A nanobody against EACC1 from Amycolatopsis

The surface covered by the starting nanobody consisted of the end of a helix, the loop and strand following it, and a second strand with its adjoining loop. It belongs to the effector-associated constant component EACC1 of Amycolatopsis. All structures and outcomes described here are model predictions, and none comes from an experiment.

Target sequence: MSDSEPTLELRVHRGGNAVLTERLTRELYAELNEFEDVVMRYAPPAPPGENSKSAVADAVTLWAFLSTAATVTGTVLVQAIKTWAEAKRCTVRLTIGDAEIELPQGLDDAQERVIVKLLEERRS

Starting nanobody, a VHH of 113 residues: QVQLVESGGGLVQPGRSLRLSCAASGYSGVIKIMAWYRQAPGKQRELVASITSGGNTAYADSVKGRFTISRDNGKNTVYLQMNSLKPEDTAVYYCNVDYDPYWGQGTQVTVSS

The two are predicted to dock like this:
């Protein structure tokens, strides 16, 4: 029952600075929400009591939804995220189903094709 | 408050047509995607058709060529024109906007001799 399952999840990481990380997360949300064909949401918070002691894991998770009707491609989206992370000197962890990657680190053309294929398979 | 109002369902004979509509109210800004889903008894809810604010569409294979999704951006209303209806199209039809997790009551479509 995954009527609200996102196409991908995103988490911003910037060197243990919670205030800056929150600011960058809101900026990434706004950046990606500028795509006409991308619907952005903040993921619901974790259930109470689960990992409440993990203050380091308080980073907000973003959800992105891509429709098969949309013209934006997975390639365009992944490159936009990579370019943004490079400019902001941070990492963005993408979760696509069971796969996780971090941007902008080390993504070659072959890895990009795999990741884009996973994204396109999850579009709805 | 945000509301979705679905209408246009009914009982029809095979081969006939129906037009569904869904008006969305209480939204601020542009609704990026509007969609129709359906759920038949004992089955999972499935996407039928979707349309972006730019007018791009996608259809389930089972309805392609028979159903047409359209929208009126000025009224935040989505339509589903259903032609050449088959008994297999019998279901409750739900509209959805921007992947909202809320699901209303829907509108019943029954295609039967």
């Amino acid at each position: 029952m995954s009527d609200s399952e996102p196409t991908l999840e995103l988490r911003v990481h910037r060197g243990g600075n919670a205030v800056l990380t929150e600011r960058l997360t809101r900026e990434l949300y706004a950046e990606l929400n500028e795509f006409e064909d991308v619907v952005m949401r903040y993921a619901p918070p974790a259930p109470p009591g689960e990992n409440s002691k993990s203050a380091v894991a308080d980073a907000v998770t973003l959800w992105a939804f891509l429709s098969t009707a949309a013209t934006v491609t997975g390639t365009v989206l992944v490159q936009a995220i990579k370019t943004w992370a490079e400019a902001k000197r941070c990492t963005v962890r993408l979760t696509i189903g069971d796969a996780e990657i971090e941007l902008p680190q080390g993504l070659d053309d072959a890895q990009e094709r795999v990741i884009v294929k996973l994204l396109e398979e999850r579009r709805s | 408050q945000v509301q979705l109002v679905e209408s246009g369902g009914g009982l029809v004979q095979p081969g006939r047509s129906l037009r569904l509509s869904c008006a969305a109210s209480g939204y601020s800004g542009v609704i990026k995607i509007m969609a129709w889903y359906r759920q038949a008894p004992g089955k999972q809810r499935e996407l039928v058709a979707s349309i972006t604010s730019g007018g791009n569409t996608a259809y389930a294979d089972s309805v392609k060529g028979r159903f047409t999704i359209s929208r009126d951006n000025g009224k935040n209303t989505v339509y589903l024109q259903m032609n050449s209806l088959k008994p297999e199209d019998t279901a409750v039809y739900y509209c959805n906007v921007d992947y909202d997790p809320y699901w209303g009551q829907g509108t019943q479509v029954t295609v039967s001799s």

Numbering is sequential along each chain and follows no antibody scheme. In the nanobody's first binding loop, CDR1, Lys32 hydrogen-bonded to the target's Asn33 and to the backbone of Asn33, Phe35 and Val38. In CDR2, Ser53 bonded to target Glu36, while Thr52 and Ala58 rested against the target loop carrying Thr68 and Ala69. In CDR3, Asp98 and Tyr99 lay against target Val39 and bonded through their backbones to Arg41. Each trial mutated the incumbent, the best design up to that point.

Trial 1 changed threonine 52 to leucine and alanine 58 to tyrosine, both in CDR2. Binding was predicted to fall sharply relative to the starting design. The original side chains had both rested on target Ala69, with Ala58 also meeting Thr68, but the variant could not be placed reliably. Two larger side chains may have crowded this close approach.

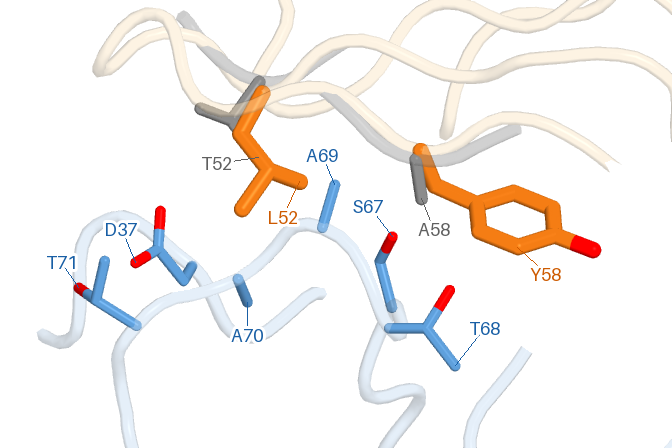
Leu52 and Tyr58 are overlaid on the earlier pose near target Thr68 and Ala69, with old side chains gray, new ones orange and target residues blue. These views use one predicted model apiece and draw its polar contacts as dashes; some don't hold up in repeat predictions, and the text doesn't count them.

Trial 2 changed aspartate 98 to leucine and tyrosine 99 to serine in CDR3. The predicted effect on binding was strongly negative. The nanobody left target Val39, Phe65 and Arg41 for a different pose, in which Leu98 lay against Ile101, Gln111 and Val114 and Ser99 made only glancing contact. Losing the aromatic ring may have loosened the original site while leucine favored another nonpolar patch.

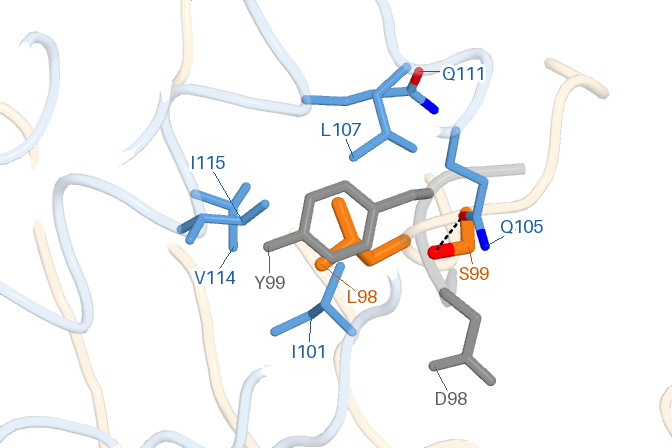
Leu98 and Ser99 are shown near target Ile101, Gln111 and Val114, with the old binder laid onto the new pose.

Trial 3 changed isoleucine 33 to glutamine in CDR1 and alanine 58 to serine in CDR2. Against the target, the modelled variant performed better and became the incumbent. Ser58 kept its packing against target Thr68 and Ala69 and added a hydrogen bond to Thr68, plausibly because a hydroxyl adds little bulk. Gln33, like the isoleucine, only grazed the target. Elsewhere, the nanobody's Asn56 settled against Ala69 and its Tyr99 against Ser124, while Lys32 stopped packing against Val38.

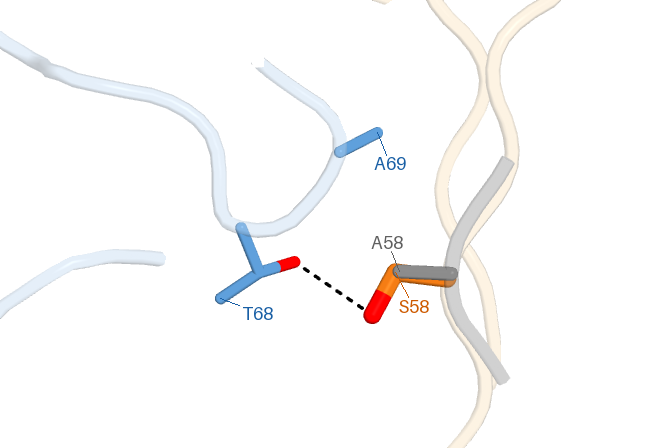
The change from alanine 58 to serine is shown beside target Thr68 and Ala69.

Trial 4 changed serine 50 to threonine and serine 53 to proline in CDR2, and aspartate 100 to arginine in CDR3. Binding was expected to drop far below the incumbent's, and no dependable pose emerged. The serines had hydrogen-bonded to target Thr68 and Glu36, respectively, and Asp100 had formed a salt bridge with Arg41. Setting one arginine against another was a likely liability, though proline could also have distorted CDR2.

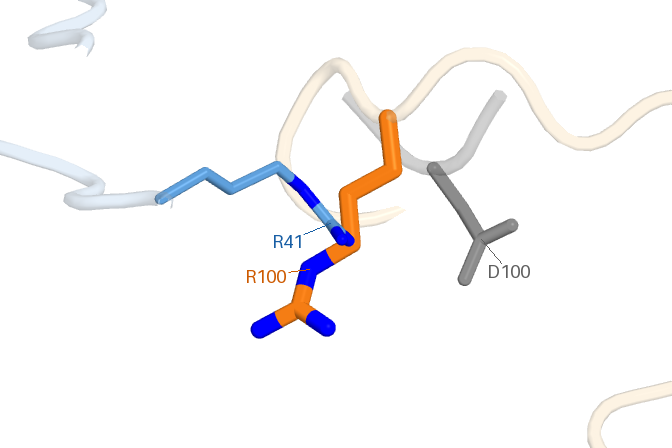
Arg100 is overlaid on the earlier pose beside target Arg41.

Trial 5 changed lysine 32 to proline, aspartate 98 to phenylalanine and aspartate 100 to proline. The computed effect was heavily negative, and the binding position became uncertain. Proline can supply neither the amino group that Lys32 offered the target backbone nor the charge that Asp100 offered Arg41. Phenylalanine also added bulk where Asp98 had met target Val39, so there were several possible causes.

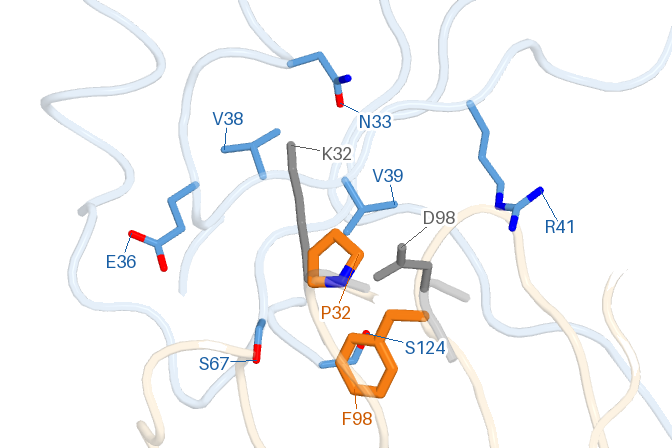
Pro32 and Phe98 are overlaid on the earlier pose near target Asn33, Val39 and Arg41.

Trial 6 changed lysine 32 to arginine and serine 58 to glycine. The variant performed far worse than the incumbent in the prediction, with no settled pose. Arginine kept the positive charge, but its broad, flat tip may not fit where lysine's compact amino group met the backbone of target Asn33, Phe35 and Val38. Glycine simultaneously removed the side chain that had bonded to Thr68.

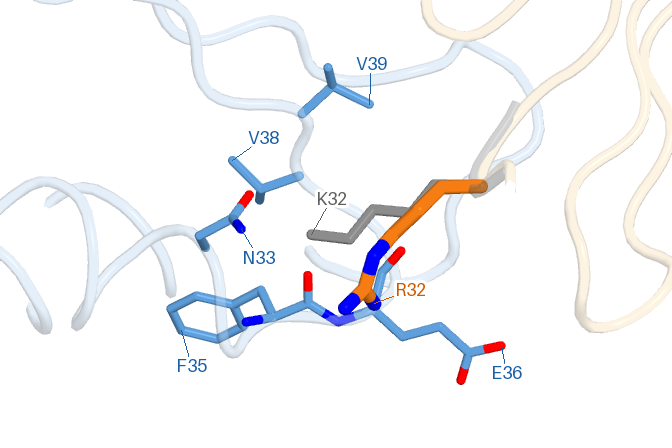
Arg32 is overlaid on the earlier pose among target Asn33, Phe35, Glu36 and Val38.

Trial 7 changed lysine 32 to tryptophan, threonine 57 to lysine in CDR2, and aspartate 98 to glutamine. Predicted binding decreased steeply, and the nanobody found no convincing placement. Thr57 had only brushed target Ala69, whereas Asp98 had lain along Val39 and Arg41. A bulky indole seems a poor substitute for lysine among the target's backbone oxygens, although its effect was not isolated.

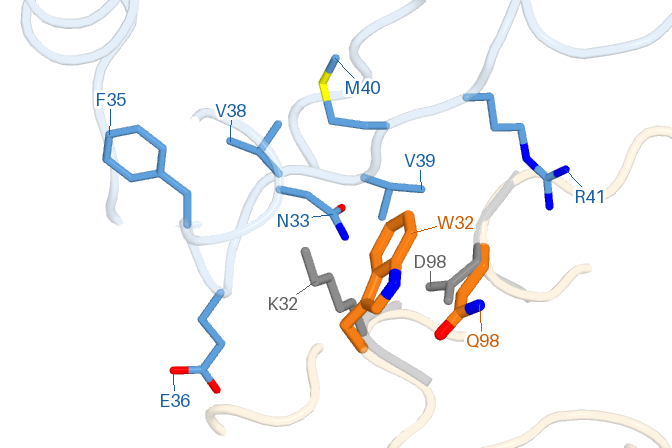
Trp32 and Gln98 are overlaid on the earlier pose near target Asn33, Val38, Val39 and Arg41.

Trial 8 changed serine 53 to glutamate and asparagine 56 to proline, both in CDR2. The modelled effect was strongly unfavorable, leaving the pose in doubt. Ser53 had bonded to target Glu36, and Asn56 had rested on Ala69. Glutamate may have been repelled by Glu36, and proline may have forced the loop into an unsuitable shape.

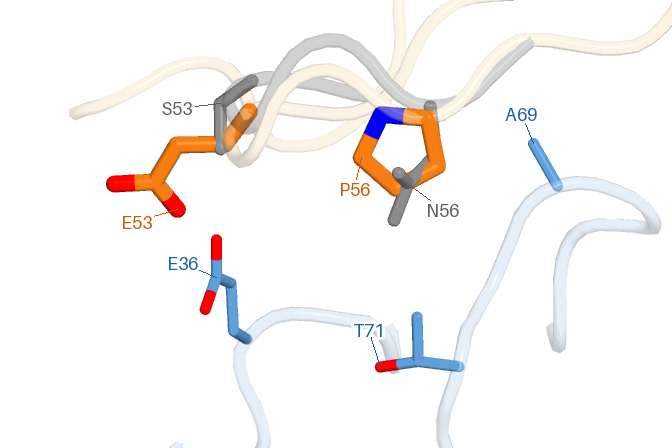
Glu53 and Pro56 are shown with target Glu36, Ala69 and Thr71.

Trial 9 changed serine 50 to threonine and threonine 57 to tyrosine. The variant was predicted to outperform the incumbent and replaced it. The contacts offered little explanation: Thr50 gave up the serine's hydrogen bond to target Thr68 and lay loosely beside that loop, while Tyr57 merely skimmed Ala69, as the threonine had. The result did suggest that Thr50 alone had not caused the loss in trial 4.

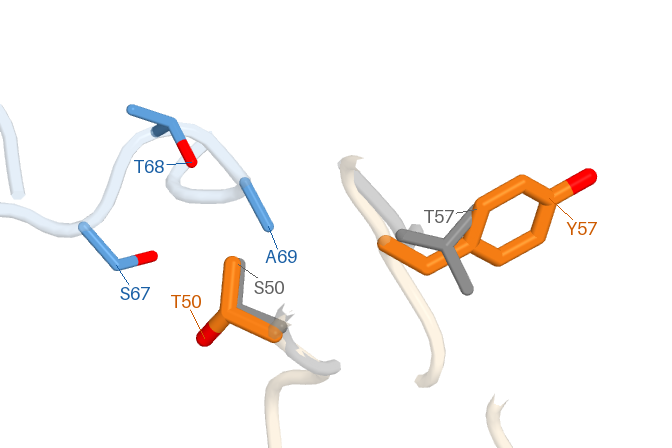
Thr50 and Tyr57 are shown beside target Ser67, Thr68 and Ala69.

Trial 10 changed tyrosine 99 to phenylalanine and proline 101 to threonine in CDR3. Binding was expected to weaken greatly, and no reliable pose was found. In the incumbent, Tyr99 lay against target Val39, Phe65, Ser67 and Ser124 and hydrogen-bonded to the backbone of both serines. Phenylalanine lacks the hydroxyl for those bonds. Pro101 had scarcely reached target Arg41, but its rigidity may have supported the loop.

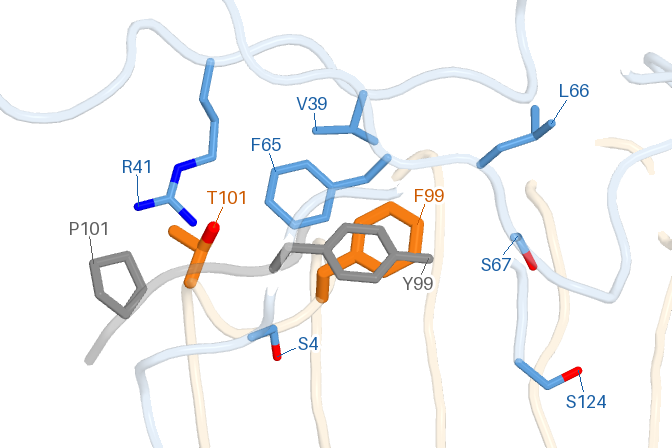
Phe99 and Thr101 are shown with target Val39, Arg41, Phe65, Ser67 and Ser124.

Trial 11 changed threonine 50 to valine, tyrosine 57 to asparagine and serine 58 to threonine. The predicted effect was markedly negative, with no trustworthy placement. Of the original residues, only Ser58 had made firm contact, at target Thr68 and Ala69. Threonine kept a hydroxyl there, but its extra methyl may have been hard to accommodate. The mutations at 50 and 57 could also have contributed.

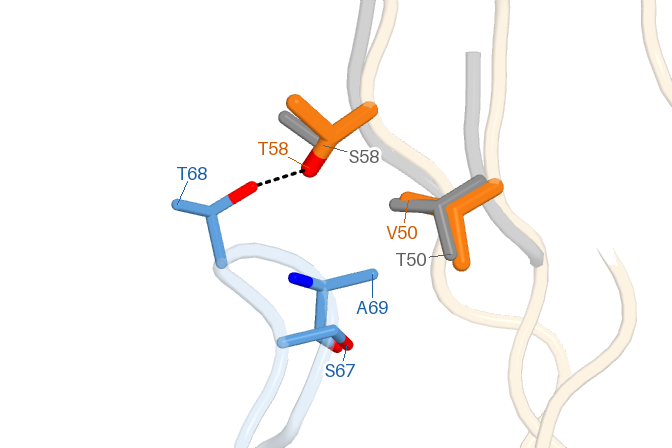
Val50 and Thr58 are shown beside target Ser67, Thr68 and Ala69.

Trial 12 changed threonine 50 to alanine, threonine 52 to isoleucine and serine 58 to glutamine. The modelled variant fared much worse than the incumbent and lacked a well-defined pose. Thr50 had lain loosely by target Ala69, while Thr52 and Ser58 had packed against it. As in trial 1, positions 52 and 58 grew together, again suggesting limited room.

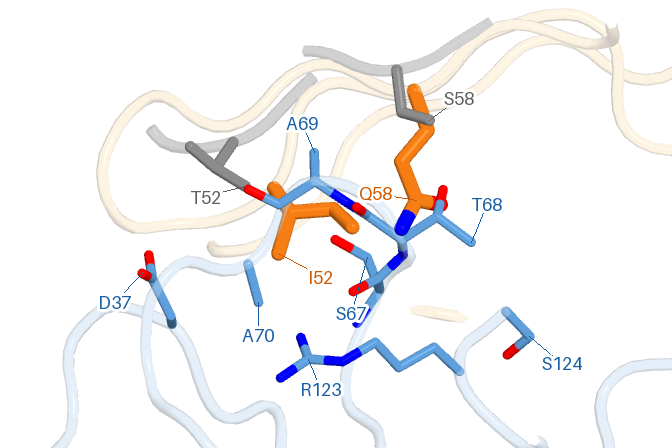
Ile52 and Gln58 are overlaid on the earlier pose near target Thr68, Ala69 and Ala70.

Trial 13 changed tyrosine 99 to methionine and proline 101 to tyrosine. Computed binding fell far below the incumbent's, and the pose was unresolved. Methionine could offer nonpolar contact to target Val39 and Phe65, but not tyrosine's hydrogen bonds to the Ser67 and Ser124 backbone. A large ring at the lightly engaged position 101 may have added to the disruption.

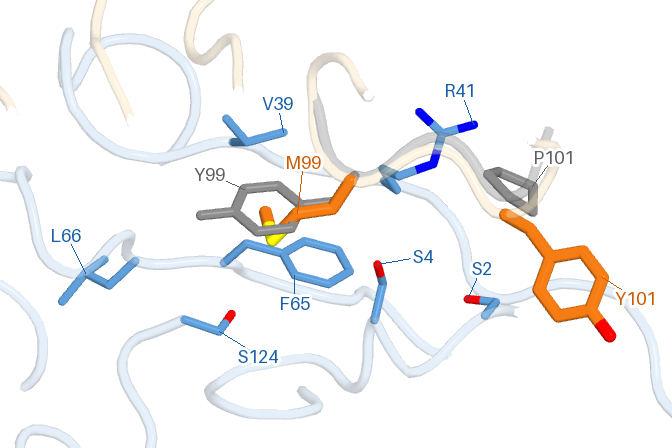
Met99 and Tyr101 are overlaid on the earlier pose near target Val39, Arg41, Phe65 and Ser124.

Trial 14 changed glycine 54 to proline in CDR2 and aspartate 100 to phenylalanine. The effect on predicted binding was negative. Pro54 grazed target Glu36 as glycine had, while Phe100 lay against Arg41 in place of the salt bridge, probably a poorer match for that charge. The nanobody also lost Asn56's packing against target Ala69 and Tyr99's bond to the Ser124 backbone.

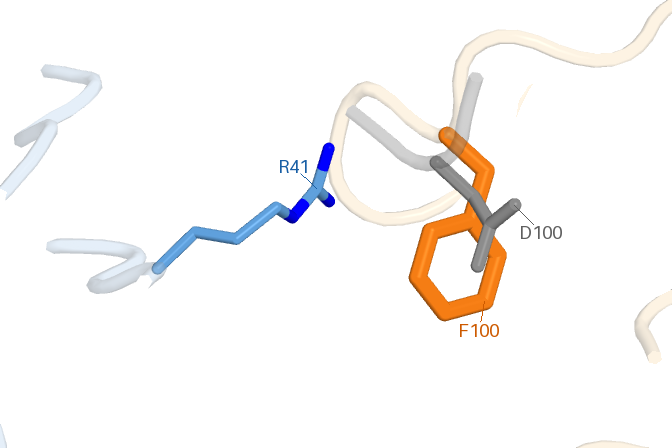
The change from aspartate 100 to phenylalanine is shown beside target Arg41.

Trial 15 changed glutamine 33 back to isoleucine, serine 53 to arginine and aspartate 100 to glutamate. The variant performed better in the prediction and became the incumbent. Ile33 packed against target Ser67, which glutamine had only brushed, and Glu100 preserved the salt bridge to Arg41. Arg53 was only marginally in contact with target Glu36, though its charge may suit that acidic loop. Tyr99 regained its backbone bond to Arg41, while Asn56 eased away from Ala69. No mutation could be credited individually.

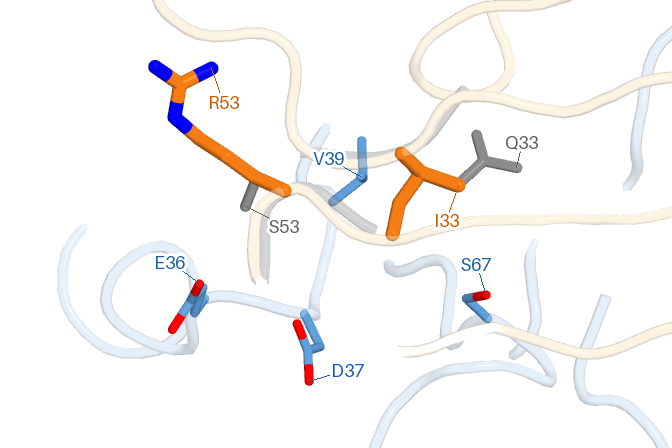
Ile33 and Arg53 are shown with target Glu36, Asp37, Val39 and Ser67.

Trial 16 changed arginine 53 to tryptophan and asparagine 56 to tyrosine. Binding was expected to decrease substantially, and no credible pose remained. Arg53 had lain loosely by target Glu36, and Asn56 by Asp37, Ala69 and Thr71. Such light contacts did not explain the loss, although two aromatic rings may have been too bulky for this polar edge.

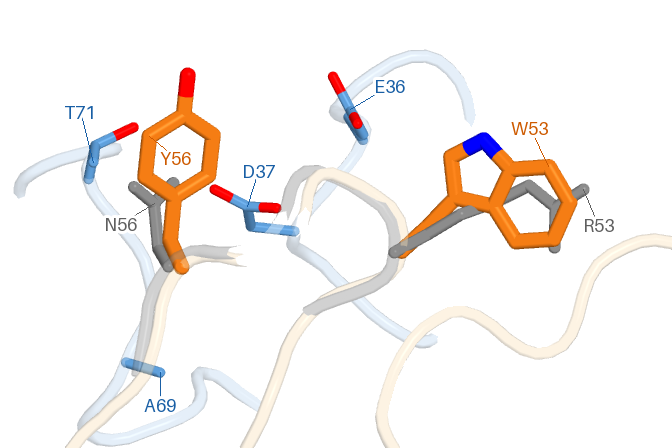
Trp53 and Tyr56 are overlaid on the earlier pose near target Glu36, Asp37, Ala69 and Thr71.

Trial 17 changed lysine 32 to glutamine, tyrosine 99 to lysine and proline 101 to tyrosine. The predicted effect was severely negative, and the variant could not be positioned with confidence. Glutamine removed the charge facing the backbone of target Asn33, Phe35 and Val38, while Lys99 put a charge where a ring had met Val39 and Phe65. Either could have outweighed the change at Pro101, which had only skimmed target Asp3.

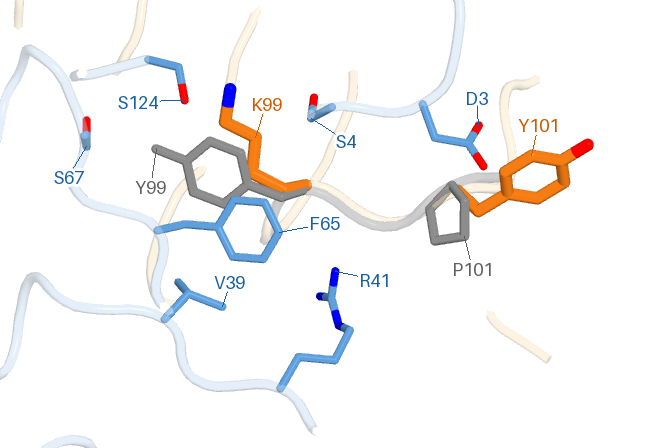
Lys99 and Tyr101 are overlaid on the earlier pose near target Asp3, Val39, Arg41 and Phe65.

Trial 18 changed isoleucine 33 to tryptophan and proline 101 to histidine. The modelled variant performed far worse than the incumbent, again without a reliable pose. Tryptophan may have overfilled the space where Ile33 met target Ser67. Pro101 had little contact to lose, so any harm from histidine more likely came through the shape of CDR3.

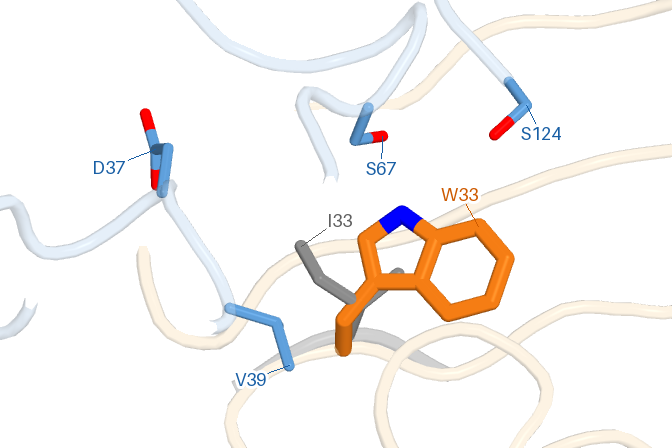
Trp33 is overlaid on the earlier pose near target Asp37, Val39, Ser67 and Ser124.

The best design overall came from trial 15. It had a confidently modelled interface and was predicted to bind far better than the start, from which it differed at Thr50, Arg53, Tyr57, Ser58 and Glu100.

Final nanobody: QVQLVESGGGLVQPGRSLRLSCAASGYSGVIKIMAWYRQAPGKQRELVATITRGGNYSYADSVKGRFTISRDNGKNTVYLQMNSLKPEDTAVYYCNVDYEPYWGQGTQVTVSS

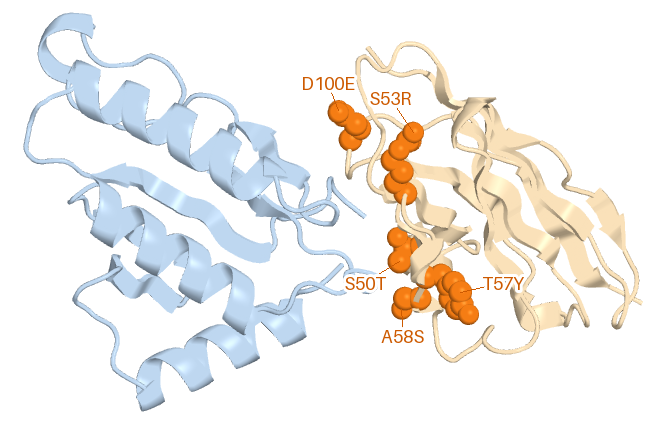
The whole final complex is shown with the target pale blue, the binder pale orange and side chains that differ from the start as orange spheres.

The predictions favored an interface built around the nanobody's Lys32, Tyr99 and an acidic residue at 100. Lysine supplied a compact charged donor for the target backbone at Asn33, Phe35 and Val38. Tyrosine offered a ring to target Val39 and Phe65 and a hydroxyl to the Ser67 and Ser124 backbone. Aspartate or glutamate at 100 paired with Arg41, which also received backbone bonds from Asp98 and Tyr99. Every variant that replaced Lys32, Asp98, Tyr99 or Pro101, or removed the acid at 100, fared worse, although each carried other mutations too.

Around target Thr68 and Ala69, the predictions favored small side chains: threonine at 50 and 52, and serine at 58, which kept its packing in the final model though not its hydrogen bond. Isoleucine at 33 fitted against target Ser67, and the framework's Tyr37 and Arg45 rested on target Met1. The predictions argued against extra bulk at 33, 52 and 58, new prolines in the binding loops, an acid facing Glu36 and a positive charge facing Arg41.